Researcher: The surface this nanobody covers is a helical stretch and its neighbouring loops on an ATP-dependent DNA ligase from Paenibacillus, possibly a single domain of the enzyme.

The target sequence is: MKIKNFKTIDAIILGYRTEPQFGLVLGLHFKTVRYKPVGIVEFGFRVDDKRAFLEIAKQIQTRIDKKTYWIEPMLCCQIQYLERTDQHQLRTTIFKGFLFDKDPENCYWTY

The starting nanobody is: QVQLVESGGGLVQPGRSLRLSCAASGYILRRGYSAWYRQAPGKQRELVASIIRGGLTAYADSVKGRFTISRDNGKNTVYLQMNSLKPEDTAVYYCNVGYREYWGQGTQVTVSS

How does it sit?

Modeller: Its CDR2 lies against the target's E55, I56, Q59 and M74, while CDR3 reaches D48, D49 and A52. All three CDRs meet at the target's F100. Numbering is sequential along each chain, with no antibody scheme. Every structure and outcome here is a model's prediction, plausible but unverified by experiment.

Researcher: We compare each design with its parent, the best so far. What do I52L and R53W do in CDR2?

Modeller: This design is expected to be a much weaker binder. In the parent, binder I52 rests on the target's I56 and F100, and binder R53 hydrogen bonds to the backbone of target K102. The mutant has no reliable placement. Tryptophan lacks arginine's flexible reach, but leucine also changes shape, so either could be responsible.

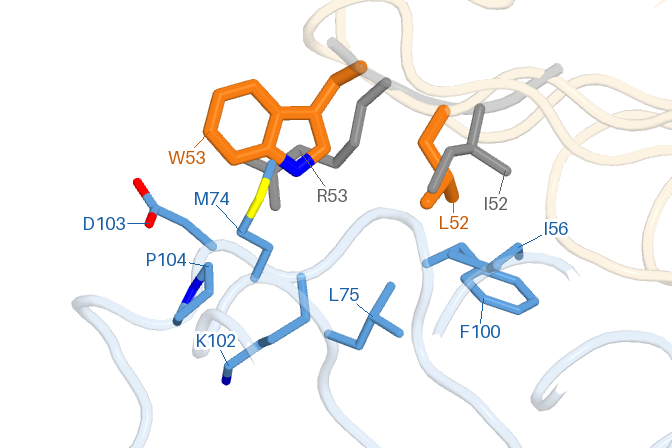
I52L and R53W near target I56, F100 and K102, with old side chains gray, new ones orange and target residues blue. Here and below, any dashes link polar atoms that lie close in one sampled model; the text goes by what most predictions agree on, which may be fewer bonds.

Researcher: What about A58Q, also in CDR2?

Modeller: It is computed to be unfavorable. The alanine sits against E55 on the target helix, and with glutamine the model cannot settle on a pose. There may be little room for a longer side chain.

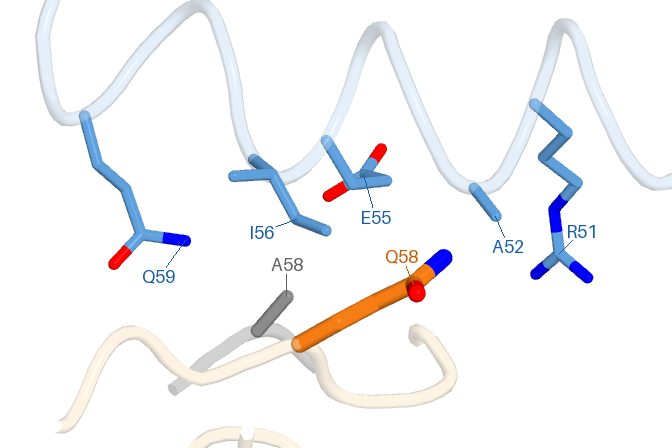
A58Q beside target E55, I56 and Q59.

Researcher: And L56S in the same loop?

Modeller: Expect a much weaker binder. The leucine lies against target M74, and the serine version cannot be placed with confidence. A small polar group probably leaves that greasy patch uncovered.

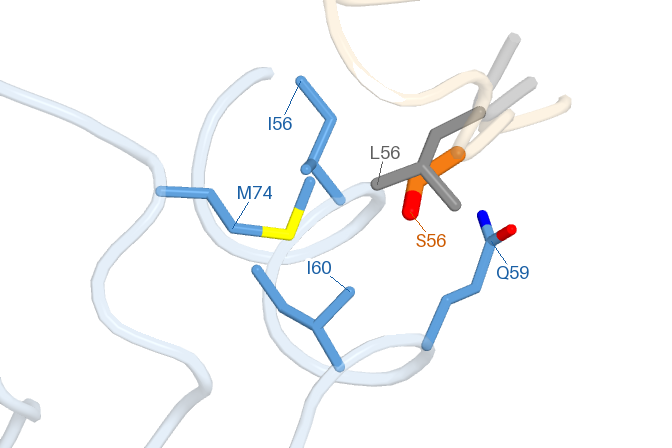
L56S near target I56, Q59, I60 and M74.

Researcher: How does G98R fare in CDR3?

Modeller: It is computed to be favorable and becomes the parent. Glycine has no lasting contact, whereas arginine grazes target D101. Positive charge near an aspartate may help, as may a stiffer loop, but so faint a contact does not fully explain the gain.

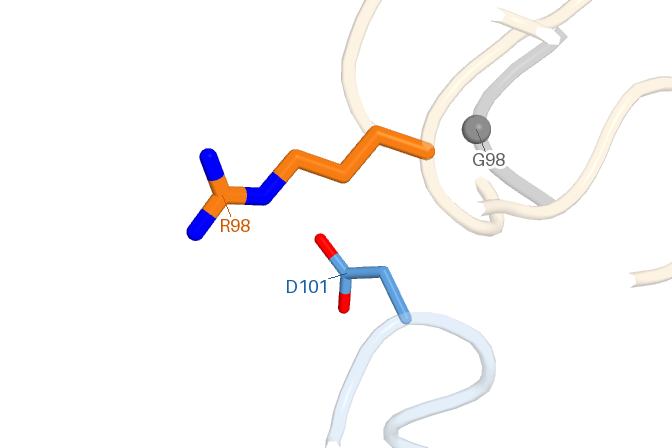
G98R with target D101.

Researcher: What happens with S50N and Y59L, at either end of CDR2?

Modeller: The design is expected to be a stronger binder, so both mutations carry forward. Serine makes no consistent contact, but the longer asparagine hydrogen bonds to the backbone of target A52. Y59L gives up a glancing touch on target E55, and the binder's framework L47 now meets target R51. The new hydrogen bond is a plausible cause, though this pair cannot establish that.

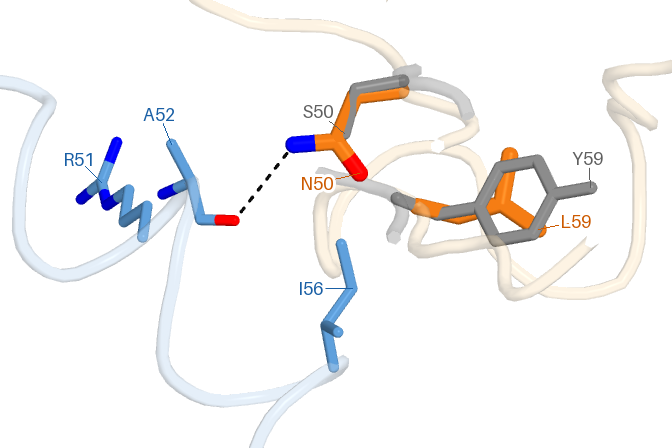
S50N and Y59L with target R51, A52 and I56.

Researcher: Take G32F in CDR1 with R100W in CDR3.

Modeller: Together they are computed to be strongly unfavorable. Binder G32 only brushes target D101, and binder R100 sits near the like charge of target R46. Removing that repulsion might seem helpful, yet no dependable pose emerges. Either large ring could be crowding the interface.

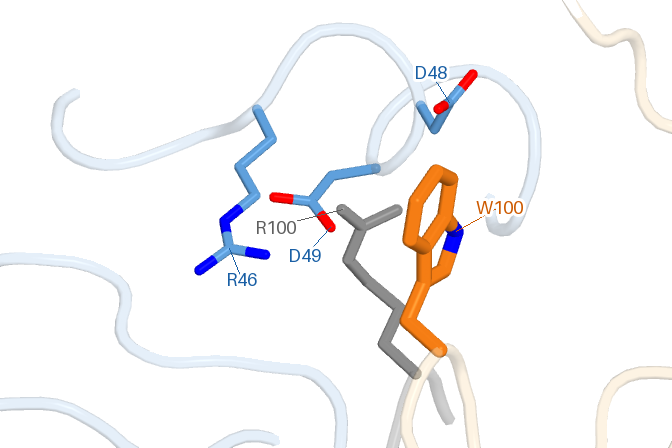
R100W near target R46, D48 and D49.

Researcher: What does L56R do in CDR2?

Modeller: It is expected to give a weaker binder. In this parent the leucine contacts the target's I56, Q59 and M74. Arginine keeps Q59 and reaches I60, but loses the other two. Taken with serine, this suggests the site prefers a hydrophobic side chain.

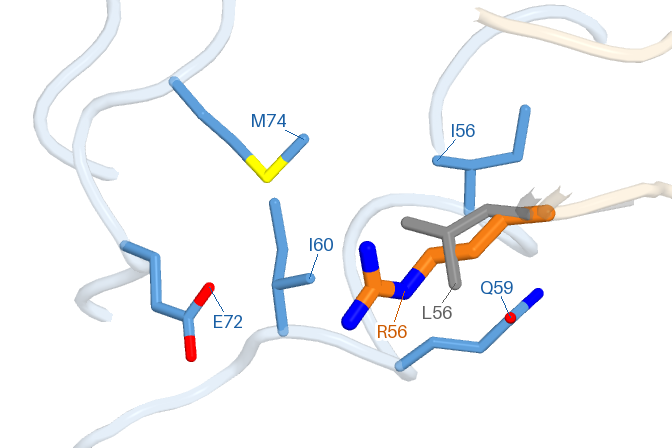
L56R among target I56, Q59, I60 and M74.

Researcher: How about Y27E in CDR1 with A58K in CDR2?

Modeller: That is expected to be a far weaker binder, and its placement is uncertain. In the parent, Y27 skims target D101 and A58 abuts target E55. Glutamate could repel D101, while lysine, though opposite in charge to E55, may be too long. Their effects cannot be separated here.

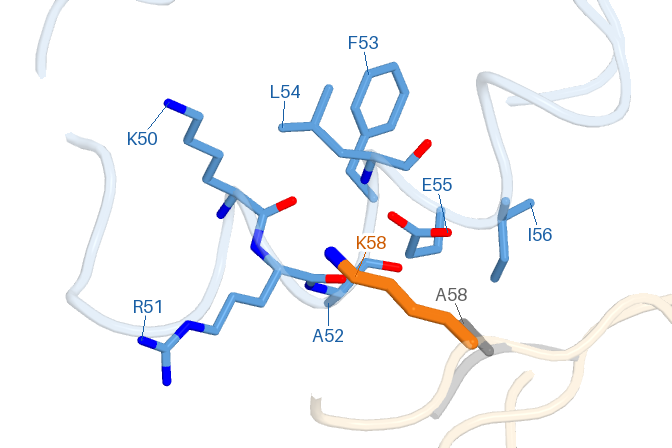
A58K laid onto the earlier design's pose, near target R51, A52 and E55.

Researcher: And Y27H alone?

Modeller: It is computed to be strongly unfavorable. The tyrosine's light touch on target D101 disappears, which hardly accounts for so large a drop. The tyrosine may help shape CDR1, but the contacts do not show that.

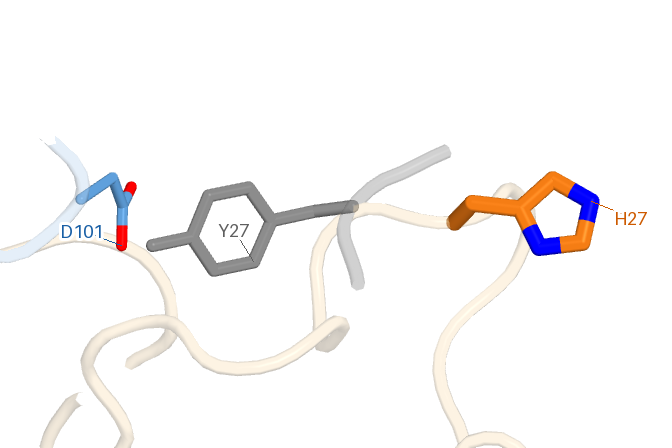
Y27H with target D101.

Researcher: What if R53W is paired with A58R in CDR2?

Modeller: A much weaker binder is expected. The parent's R53 bonds to the backbone of target K102 and its A58 touches target E55, but the mutant has no trustworthy pose. Losing the hydrogen bond and adding bulk against the helix are both possible causes.

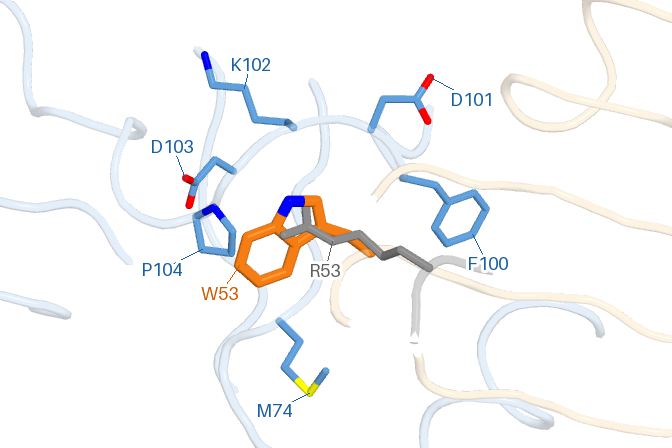
R53W near target M74, F100 and K102.

Researcher: What about the CDR2 neighbours L56I and T57K?

Modeller: They are computed to be favorable, and this design becomes the parent. The binder's new I56 touches the target's I56, Q59 and M74, just as leucine does. Binder K57 keeps the hydrogen bond to target Q59, which uses the binder's backbone and so can survive a side-chain swap. Binder L47 loses target R51. These contacts do not explain the gain or show which mutation supplies it.

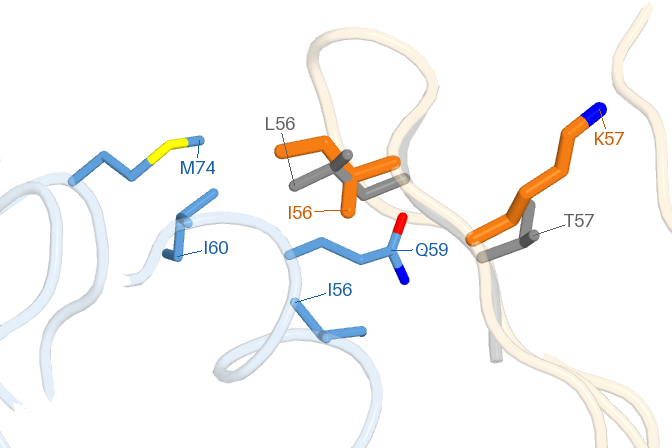
L56I and T57K with target I56, Q59, I60 and M74.

Researcher: How do R53L in CDR2 and Y99K in CDR3 fare?

Modeller: The pair is computed to be highly unfavorable, leaving the pose unresolved. In the current parent, R53 hydrogen bonds to the backbone of target M74 and F100, which a leucine side chain cannot do. Binder Y99 bonds to target D49 and nestles against A52, F98 and F100. Lysine might pair with D49, but offers no ring for that packing. Either loss could matter.

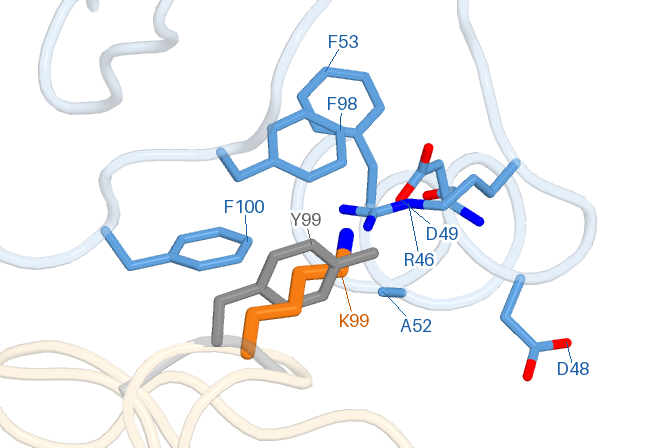
Y99K laid onto the earlier design's pose, near target D49, A52, F98 and F100.

Researcher: And I28T in CDR1 with A58S in CDR2?

Modeller: These are computed to be about neutral, so the parent stays. Binder position 28 has no regular target contact with either residue. Serine lies against target E55 as alanine does, and binder L47 regains target R51. That fits the idea that position 58 accepts small side chains.

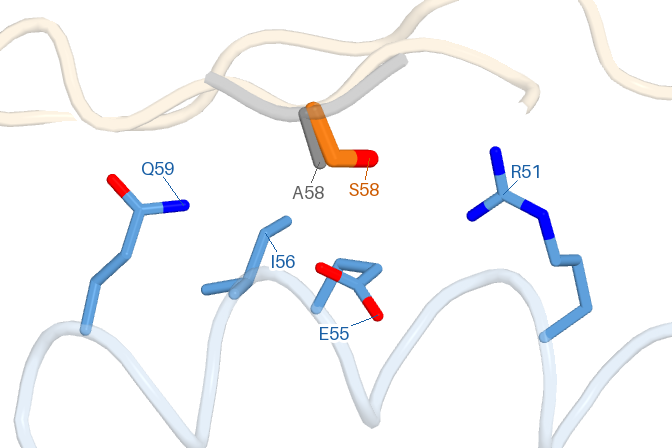
A58S with target R51, E55, I56 and Q59.

Researcher: What if A58S comes with N50S instead?

Modeller: That design is expected to be a weaker binder. S58 still meets target E55. At binder position 50, however, serine loses the hydrogen bond to the backbone of target A52, and packing on target I56 fades to a graze. Since A58S appears tolerated in the previous design, losing the asparagine is the likelier cause.

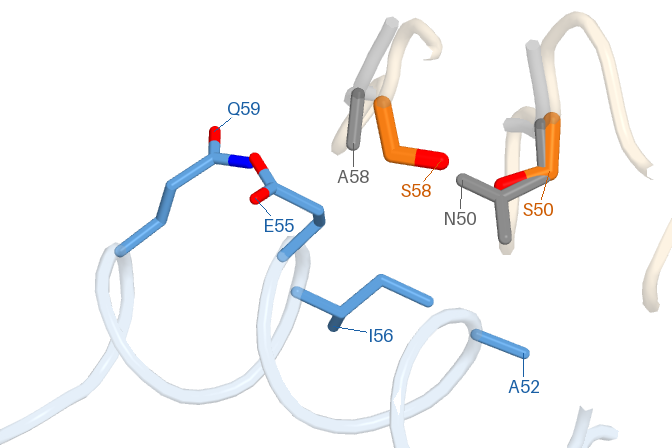
N50S and A58S with target A52, E55, I56 and Q59.

Researcher: What does Y99L do in CDR3?

Modeller: It is computed to be unfavorable. Leucine touches target D49 and F100, but loses the hydrogen bond to D49 and the packing on A52 and F98. Elsewhere, binder R53 loses both backbone bonds, and binder I56 trades target I56 for I60. Binder I52 gains target L75 and binder R100 forms a salt bridge with D49, apparently without making up the loss. Tyrosine seems to suit this spot by offering both a ring and a hydroxyl.

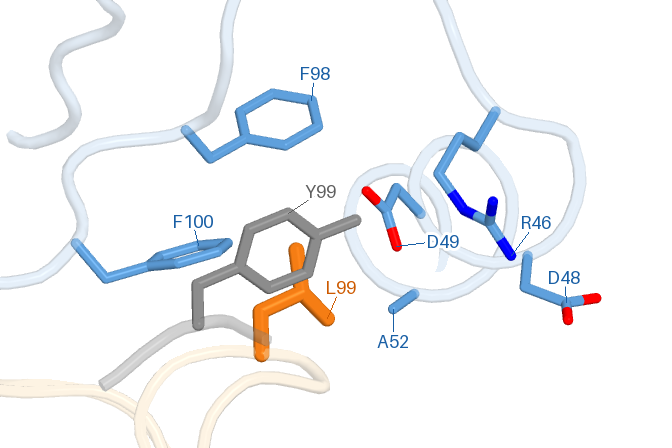
Y99L near target D49, A52, F98 and F100.

Researcher: How about I52E in CDR2?

Modeller: It is expected to make a much weaker binder. Glutamate keeps the contact with target I56 but loses F100. Binder R53 gives up its bonds to the target backbone and leans on D101, to which binder Y33 gains a backbone hydrogen bond. A charge in this hydrophobic patch is probably costly and seems to displace its neighbour too.

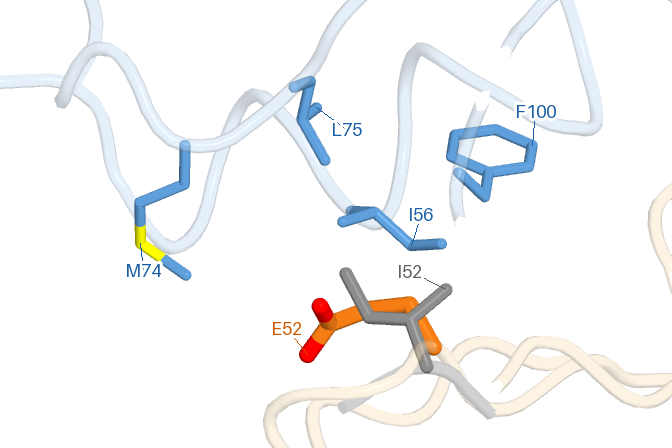
I52E among target I56, M74, L75 and F100.

Researcher: And G32K in CDR1 with R53F in CDR2?

Modeller: They are computed to be strongly unfavorable. Lysine makes fuller contact with target D101 than glycine does, but phenylalanine only brushes target M74 and cannot form arginine's hydrogen bonds. Binder Y33 gains a backbone bond to D101 and binder L47 meets target R51, while binder D61 comes near the like charge of target E55. Losing R53 is a plausible cause, though it is not isolated.

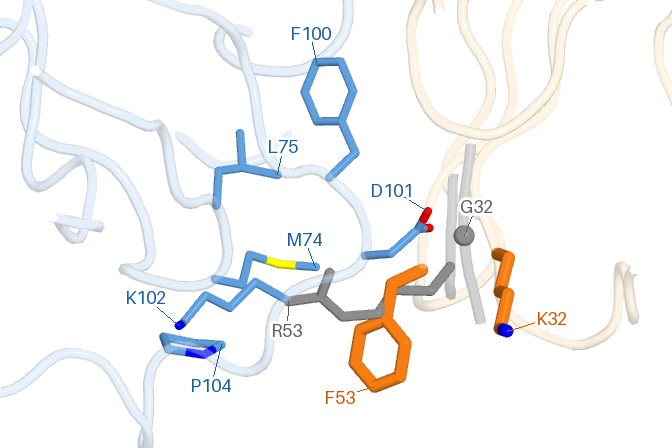
G32K and R53F near target M74, F100, D101 and K102.

Researcher: Which design is best overall?

Modeller: The one carrying S50N, L56I, T57K, Y59L and G98R. It is expected to be a much stronger binder than the start, and its interface is confidently predicted. In it, framework residues L47 and K64 also take part, packing on target A52 and forming a salt bridge with target E55, respectively.

Its sequence is: QVQLVESGGGLVQPGRSLRLSCAASGYILRRGYSAWYRQAPGKQRELVANIIRGGIKALADSVKGRFTISRDNGKNTVYLQMNSLKPEDTAVYYCNVRYREYWGQGTQVTVSS

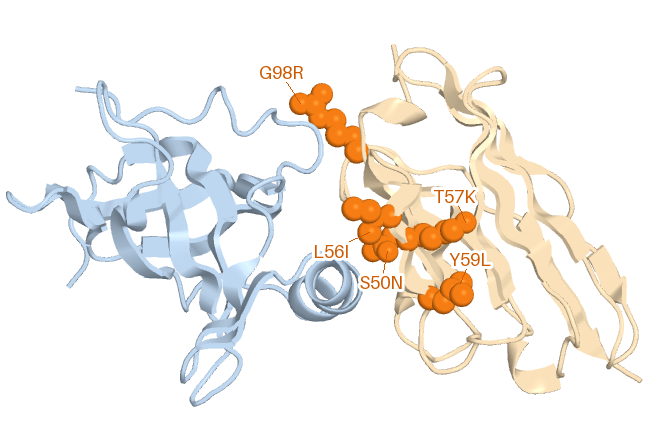
The whole final complex, with the target pale blue, the binder pale orange and side chains that differ from the start as orange spheres.

Researcher: So what does this target want from a binder?

Modeller: The predictions favor hydrophobic cover for the target's I56, M74 and F100, supplied by isoleucine at binder position 52 and isoleucine or leucine at 56. Binder Y33 also rests on F100, though it is never varied. They favor tyrosine at 99, spanning target D49 and the nearby phenylalanines, and side chains that bond to the target's backbone: asparagine at 50 and probably arginine at 53, which is only ever replaced alongside another mutation. Binder position 58 appears to need something small against target E55. Arginine at 98 and tyrosine at 27 are favored too, for less clear reasons.

They disfavor glutamate at binder position 52, serine or arginine at 56, long side chains at 58 and, less certainly, hydrophobic replacements at 53. New contacts elsewhere are not predicted to rescue a design that gives up this central packing and hydrogen bonding.